The target is a bacterial HicB family protein, possibly a single domain of it, with this sequence: MNNVIEIDGHKAVVSLDPDIGLLRGEFLGLNGGADFYGESIDALRKEGATSLAVFLDMCAEKGIAPYREFSGKFNLRLDPKLHEAAVIAARAEDKSLNEWITDVIAEAAER

Its site combines strands and loops, which offer backbone groups and hydrophobic side chains, with a helix carrying both nonpolar and acidic residues.

The binder is a nanobody, starting from this sequence: QVQLVESGGGLVQAGGSLRLSCAASGSRFSLMYMGWYRQAPGKQRELVAAIFRSGITKYADSVKGRFTISRGNAKNTVYLQMNSLSVEDTAVYYCAAATFLPGGGAFSFENFDYWGQGTQVTVSS

All structures and outcomes here are computed predictions of binding, not measurements. Numbering is sequential along each chain and follows no antibody scheme. Every edit is to the binder.

The first candidate makes the CDR3 edit P102S. The start has no reliable bound pose, so the proline has no contacts to assign. Swapped in, serine greatly boosts predicted binding. S102 rests against the target's G33. Removing proline frees the backbone and restores an amide hydrogen, which probably helps the loop fit the target. This becomes the running best.

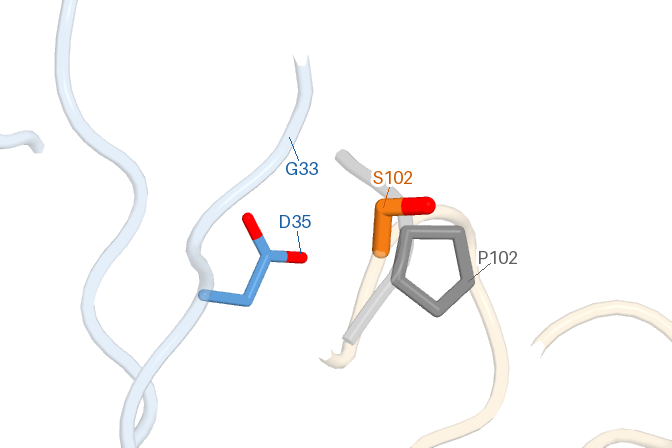
P102S beside target G33 and D35, with the old side chain gray, the new one orange and target residues blue. These views use one predicted model apiece and draw its polar contacts as dashes; the text counts only contacts that most of the models share.

The next candidate combines L101S, S102L and A106S in CDR3. L101 pairs its backbone with that of target D35, L101 and A106 both touch target Y37, and S102 meets target G33. Under this variant, the modelled interaction is strongly disfavoured. No dependable pose emerges. Leucine may crowd position 102, but the three edits cannot be separated.

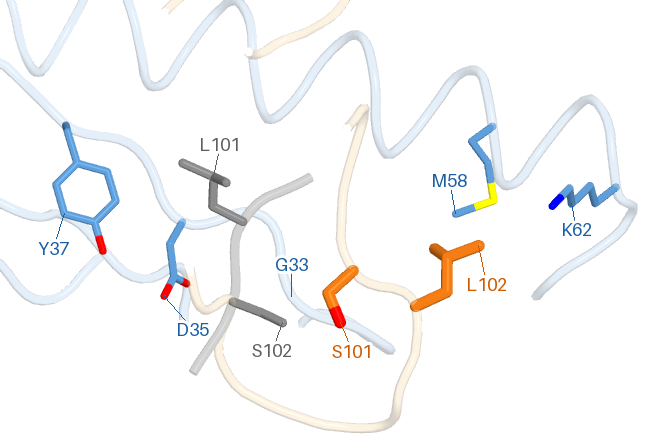
L101S and S102L laid onto the earlier pose, with target G33, D35, Y37, M58 and K62.

R28Y, F52I and G103N span all three CDRs. R28 forms a salt bridge with target E61, F52 lies against target L22 and Y37, and the G103 backbone hydrogen-bonds to target R24. In silico, the set should lower affinity sharply. The binder can no longer be placed with confidence, perhaps because a charge pair, an aromatic contact and glycine's flexibility are surrendered together.

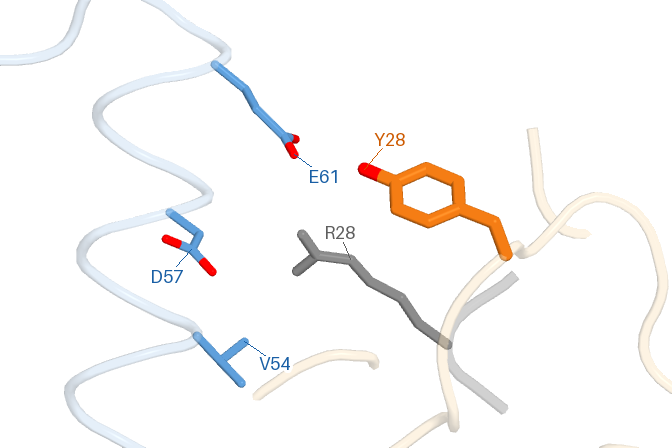
R28Y laid onto the earlier pose, with target V54, D57 and E61.

I56L in CDR2 comes with T99L and F107L in CDR3. I56 touches target L22 and E39, T99 grazes target V54, and F107 has no stable partner. Together, the edits improve predicted binding. L56 keeps the same neighbours, L99 settles against V54, and L107 reaches target I20. Binder K58 gains contacts with I20 and L22, although L101 loses its hold on target D35 and Y37. Better hydrophobic coverage is a plausible cause, with no single edit isolated. All three join the running best.

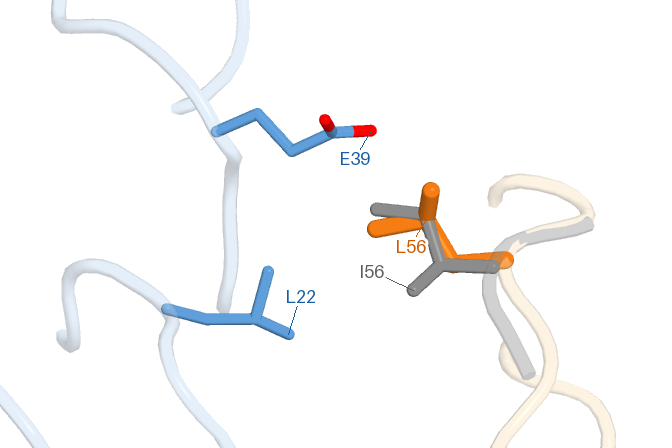
I56L with target L22 and E39.

F109S replaces a CDR3 phenylalanine that makes no lasting contact with the target. The interaction is expected to be essentially unaffected. Serine finds no partner either, suggesting that this position lies outside the interface. The edit is not carried forward.

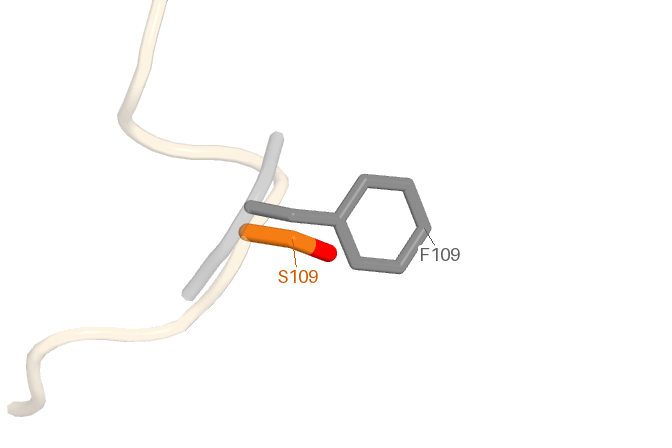
F109S, with no target residue near enough to draw.

Another candidate carries R28T, S54V and A106S. R28 now pairs with target D57 and E61, S54 sits against target E47, and A106 touches target Y37. In silico, these edits should reduce affinity greatly. There is no trustworthy pose to inspect, though removing the positive charge opposite the acidic helix is one likely cost.

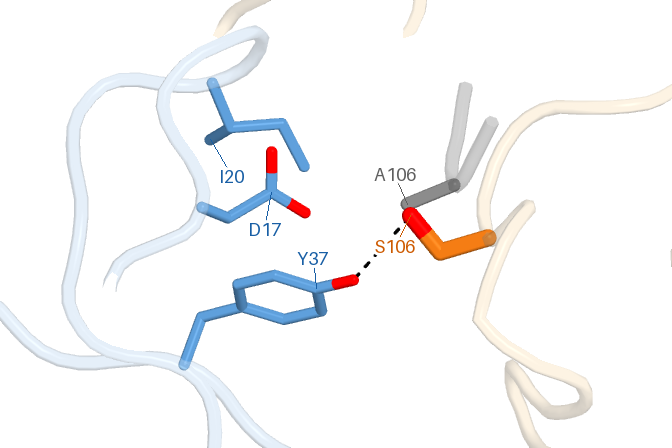
A106S with target D17, I20 and Y37.

R28Q, S102F and G103D alter the same arginine and two CDR3 residues. S102 touches target G33 and D35 and hydrogen-bonds to the backbone of A34 and D35, while the G103 backbone bonds to D35. Introduced into the running best, the edits severely impair predicted binding. The pose becomes uncertain. Phenylalanine may be too large for this close approach, and aspartate may repel D35, on top of the lost arginine charge.

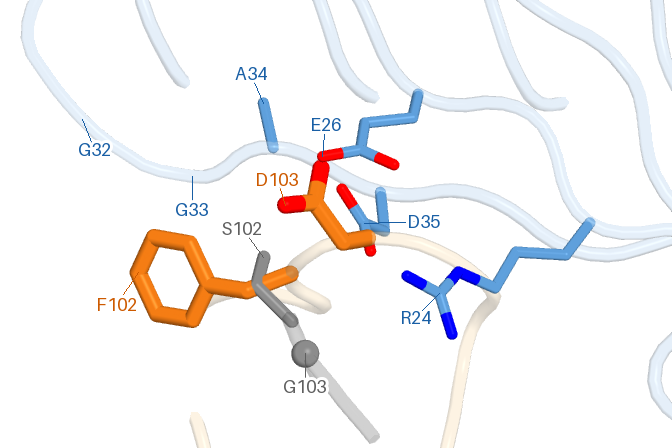
S102F and G103D laid onto the earlier pose, with target R24, E26, G32, G33, A34 and D35.

G104S changes a CDR3 glycine that only brushes target R24. Under this variant, the computed interaction is about the same. Serine also just skims R24, so there seems to be room for a side chain here. The running best keeps G104.

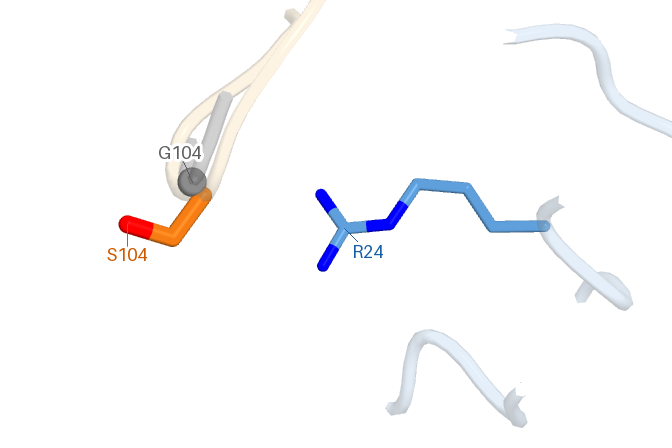
G104S with target R24.

F52L, S54V and L56I all fall in CDR2. F52 covers target I20, L22 and Y37, S54 meets target E47, and L56 touches target L22 and E39. Predicted affinity drops steeply. L52 and V54 make only glancing contacts and binder K58 loses its bond to I20, while I56 keeps both neighbours. The likeliest reading is that leucine cannot span the patch the aromatic ring covers, though valine may contribute.

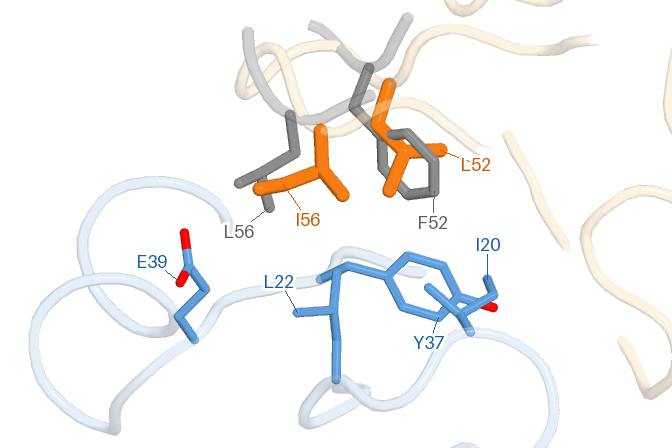
F52L and L56I with target I20, L22, Y37 and E39.

R53S changes the CDR2 arginine that forms a salt bridge with target E47. On its own, this edit greatly weakens predicted binding. Serine still hydrogen-bonds to E47, but contacts along the helix shift, with binder L31 leaving target V54 and binder F100 leaving target M58. A short, neutral donor apparently cannot replace arginine's charge and reach.

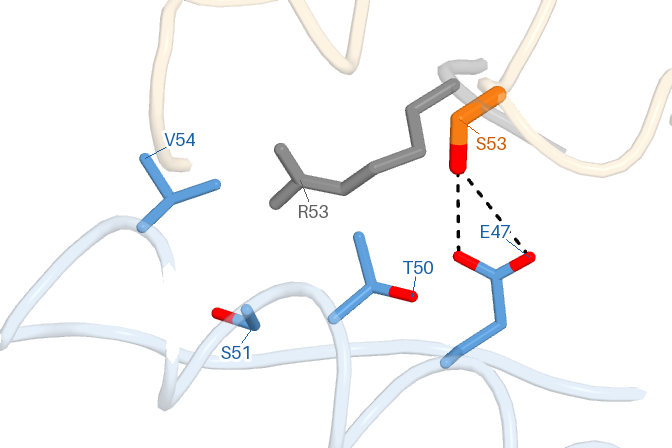
R53S with target E47, T50, S51 and V54.

L101W replaces a CDR3 leucine whose backbone hydrogen-bonds to target Y37. With tryptophan, the modelled interaction is heavily disfavoured. W101 pairs its backbone with target A34 and D35, while binder S102 loses its bonds to those residues and binder S54 leaves target E47. The bulky ring seems to shift the loop, so the new bonds come at the expense of existing ones.

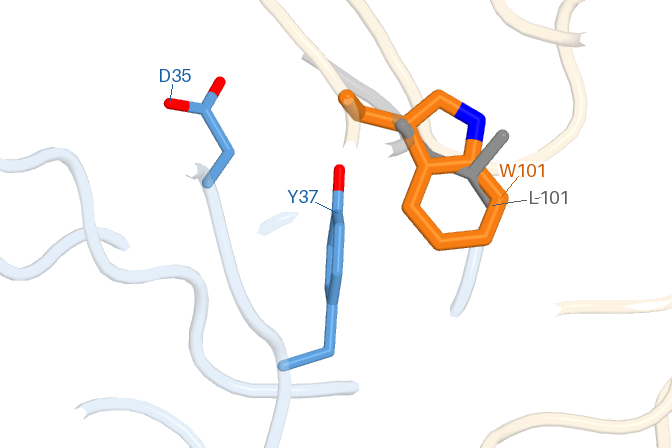
L101W with target D35 and Y37.

L56N, F100I and G103D come next. L56 touches target L22 and E39, F100 in CDR3 nestles among target A34, V54, F55 and M58, and the G103 backbone bonds to target D35. In silico, the combination should lower affinity. N56 adds a hydrogen bond to E39 and binder R53 gains bonds to the helix, but I100 misses A34, D103 loses the backbone bond, and binder K58 lets go of target I20 and L22. The new polar contacts apparently do not repay these losses.

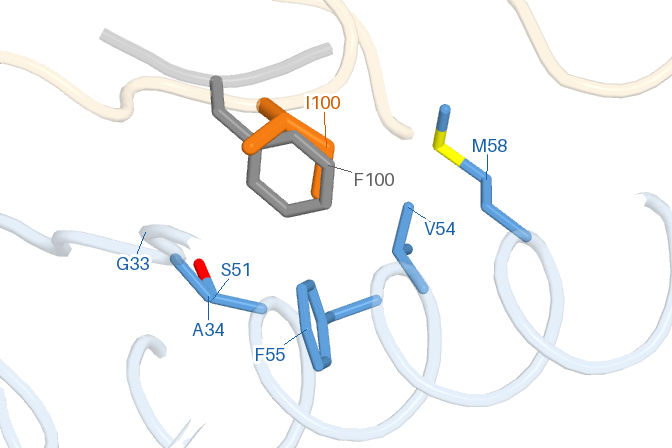
F100I with target G33, A34, S51, V54, F55 and M58.

F52L, R53Q and A106R edit, respectively, the ring over target I20, L22 and Y37, the salt bridge to target E47, and the alanine against Y37. Placed in the running best, they badly impair predicted binding. No convincing pose remains. The result for R53S makes the lost charge at 53 a suspect, and a smaller residue at 52 or a bulkier one at 106 could add to it.

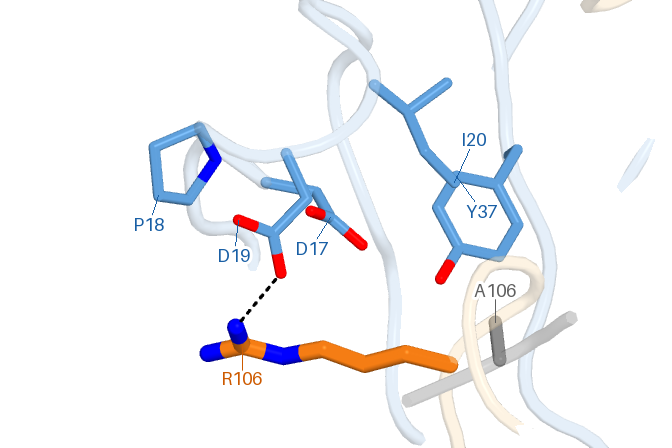
A106R with target D17, P18, D19, I20 and Y37.

R28H, L99F and F100V all face the target helix, where R28 pairs with D57 and E61, L99 touches V54, and F100 occupies the pocket between that helix and A34. Under this variant, interaction is predicted to be strongly disfavoured. H28 has no steady partner, F99 still meets V54, and V100 retains only target F55 and M58. Lost salt bridges and an underfilled pocket probably both matter.

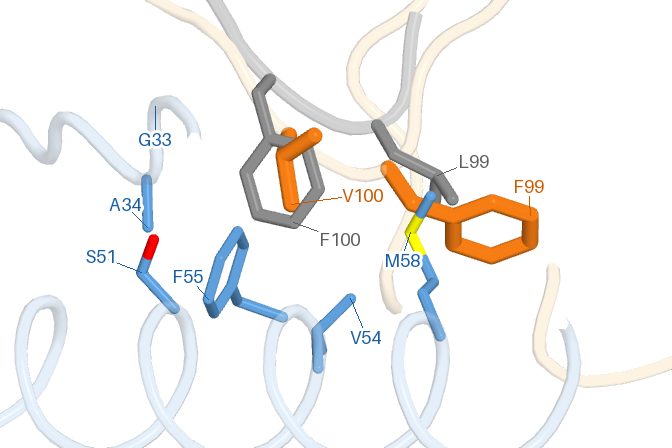
F100V and L99F with target G33, A34, S51, V54, F55 and M58.

L56I, S102T and G104R form the next candidate. L56 lies against target L22 and E39, S102 bonds to the target backbone at A34 and D35, and G104 grazes target R24. In silico, the set should raise affinity. I56 keeps the same partners, T102 touches target G33 and D35 without serine's hydrogen bonds, and R104 sits near the like charge of R24. These contacts do not explain the gain. All three edits enter the running best.

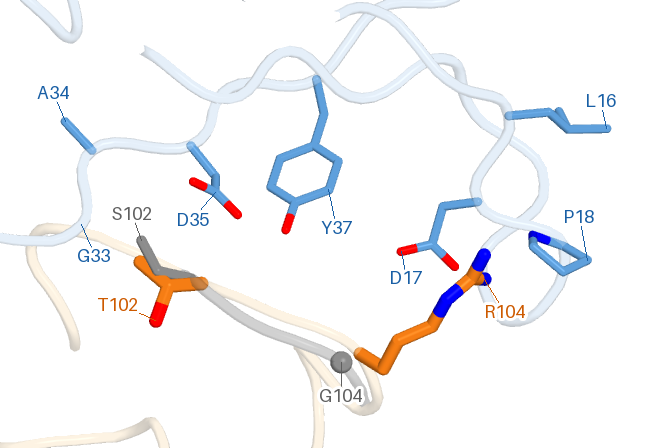
S102T and G104R with target L16, D17, P18, G33, A34, D35 and Y37.

F100Y, G103M and A106M enlarge three CDR3 residues. F100 fills its hydrophobic pocket, the G103 backbone now bonds to target R24 and D35, and A106 lightly touches target Y37. Swapped in, the edits greatly reduce predicted binding. M106 engages target I20 and Y37, but Y100 keeps only target M58 and M103 loses the backbone bonds. The pocket may not accommodate a hydroxyl, and the loop may need glycine's geometry.

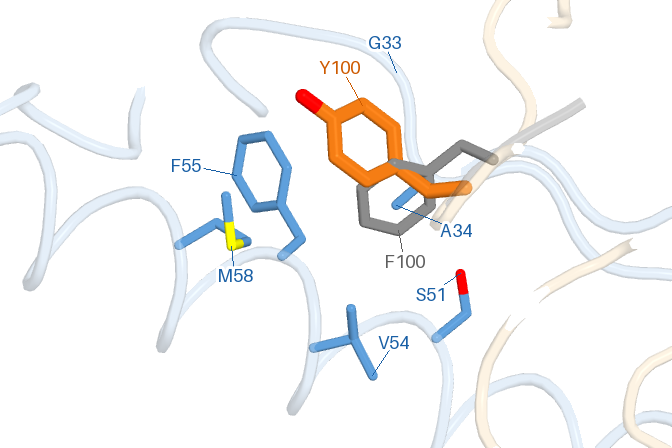
F100Y with target G33, A34, S51, V54, F55 and M58.

S54K, F100Q and G103M change the serine against target E47, along with the same pocket phenylalanine and backbone-bonded glycine. The computed interaction is strongly disfavoured. K54 scarcely reaches E47 despite its opposite charge, and M103 only brushes target D35. Q100 hydrogen-bonds to target S51 but gives up F55 and M58, probably a poor trade in a largely nonpolar pocket.

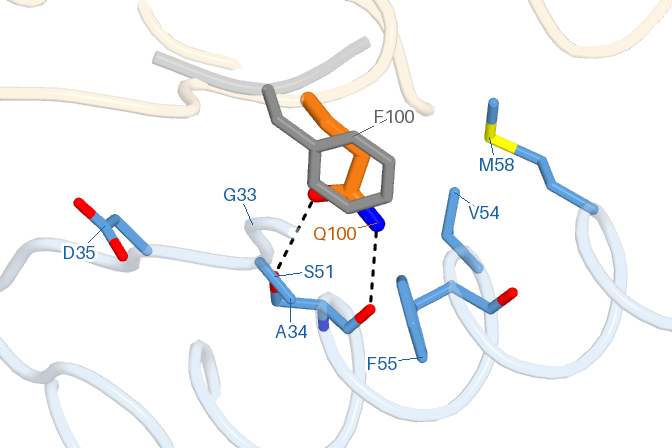
F100Q with target G33, A34, D35, S51, V54, F55 and M58.

The best design overall is the candidate that adds L56I, S102T and G104R. It differs from the start by T99L, P102T, G104R and F107L, with position 56 back at isoleucine. It is predicted to bind far better than the start, through a confidently modelled interface.

Its sequence is: QVQLVESGGGLVQAGGSLRLSCAASGSRFSLMYMGWYRQAPGKQRELVAAIFRSGITKYADSVKGRFTISRGNAKNTVYLQMNSLSVEDTAVYYCAAALFLTGRGALSFENFDYWGQGTQVTVSS

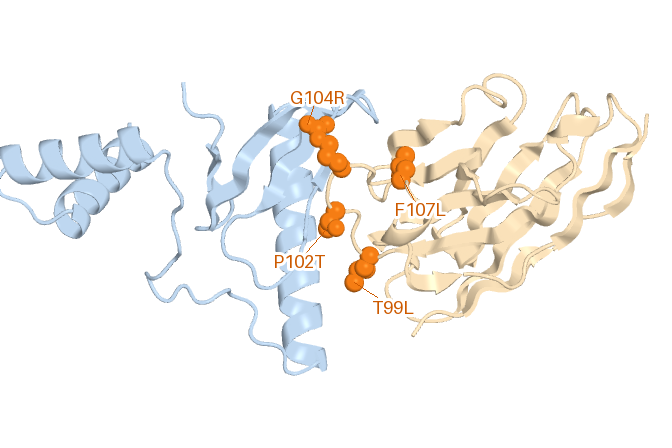
The final complex, with the target pale blue, the binder pale orange and side chains that differ from the start as orange spheres.

For this target, the predictions favour a binder with arginines facing the acidic residues of the helix: R53 against target E47, and R28 against target D57 and E61. They also favour phenylalanine on both hydrophobic patches, with F100 among target A34, V54, F55 and M58, and F52 over target I20, L22 and Y37. Binder I56, K58 and L107 border the latter patch. Of the arginines and phenylalanines named here, only R53 is tested alone, so the case for the others rests on combined edits.

Where CDR3 runs along target G33 to Y37, the preferred pattern is leucine at 101, a small serine or threonine at 102, and glycine at 103. Positions 104 and 109 appear more permissive. The clearest things to avoid are proline at 102, tryptophan at 101 and serine at 53. Combined edits also argue against bulk at 102, smaller or more polar residues at 100, and replacing S54 or A106. Added hydrogen bonds do not rescue predicted binding in candidates that give up the salt bridges, the aromatic packing or the close fit of this loop.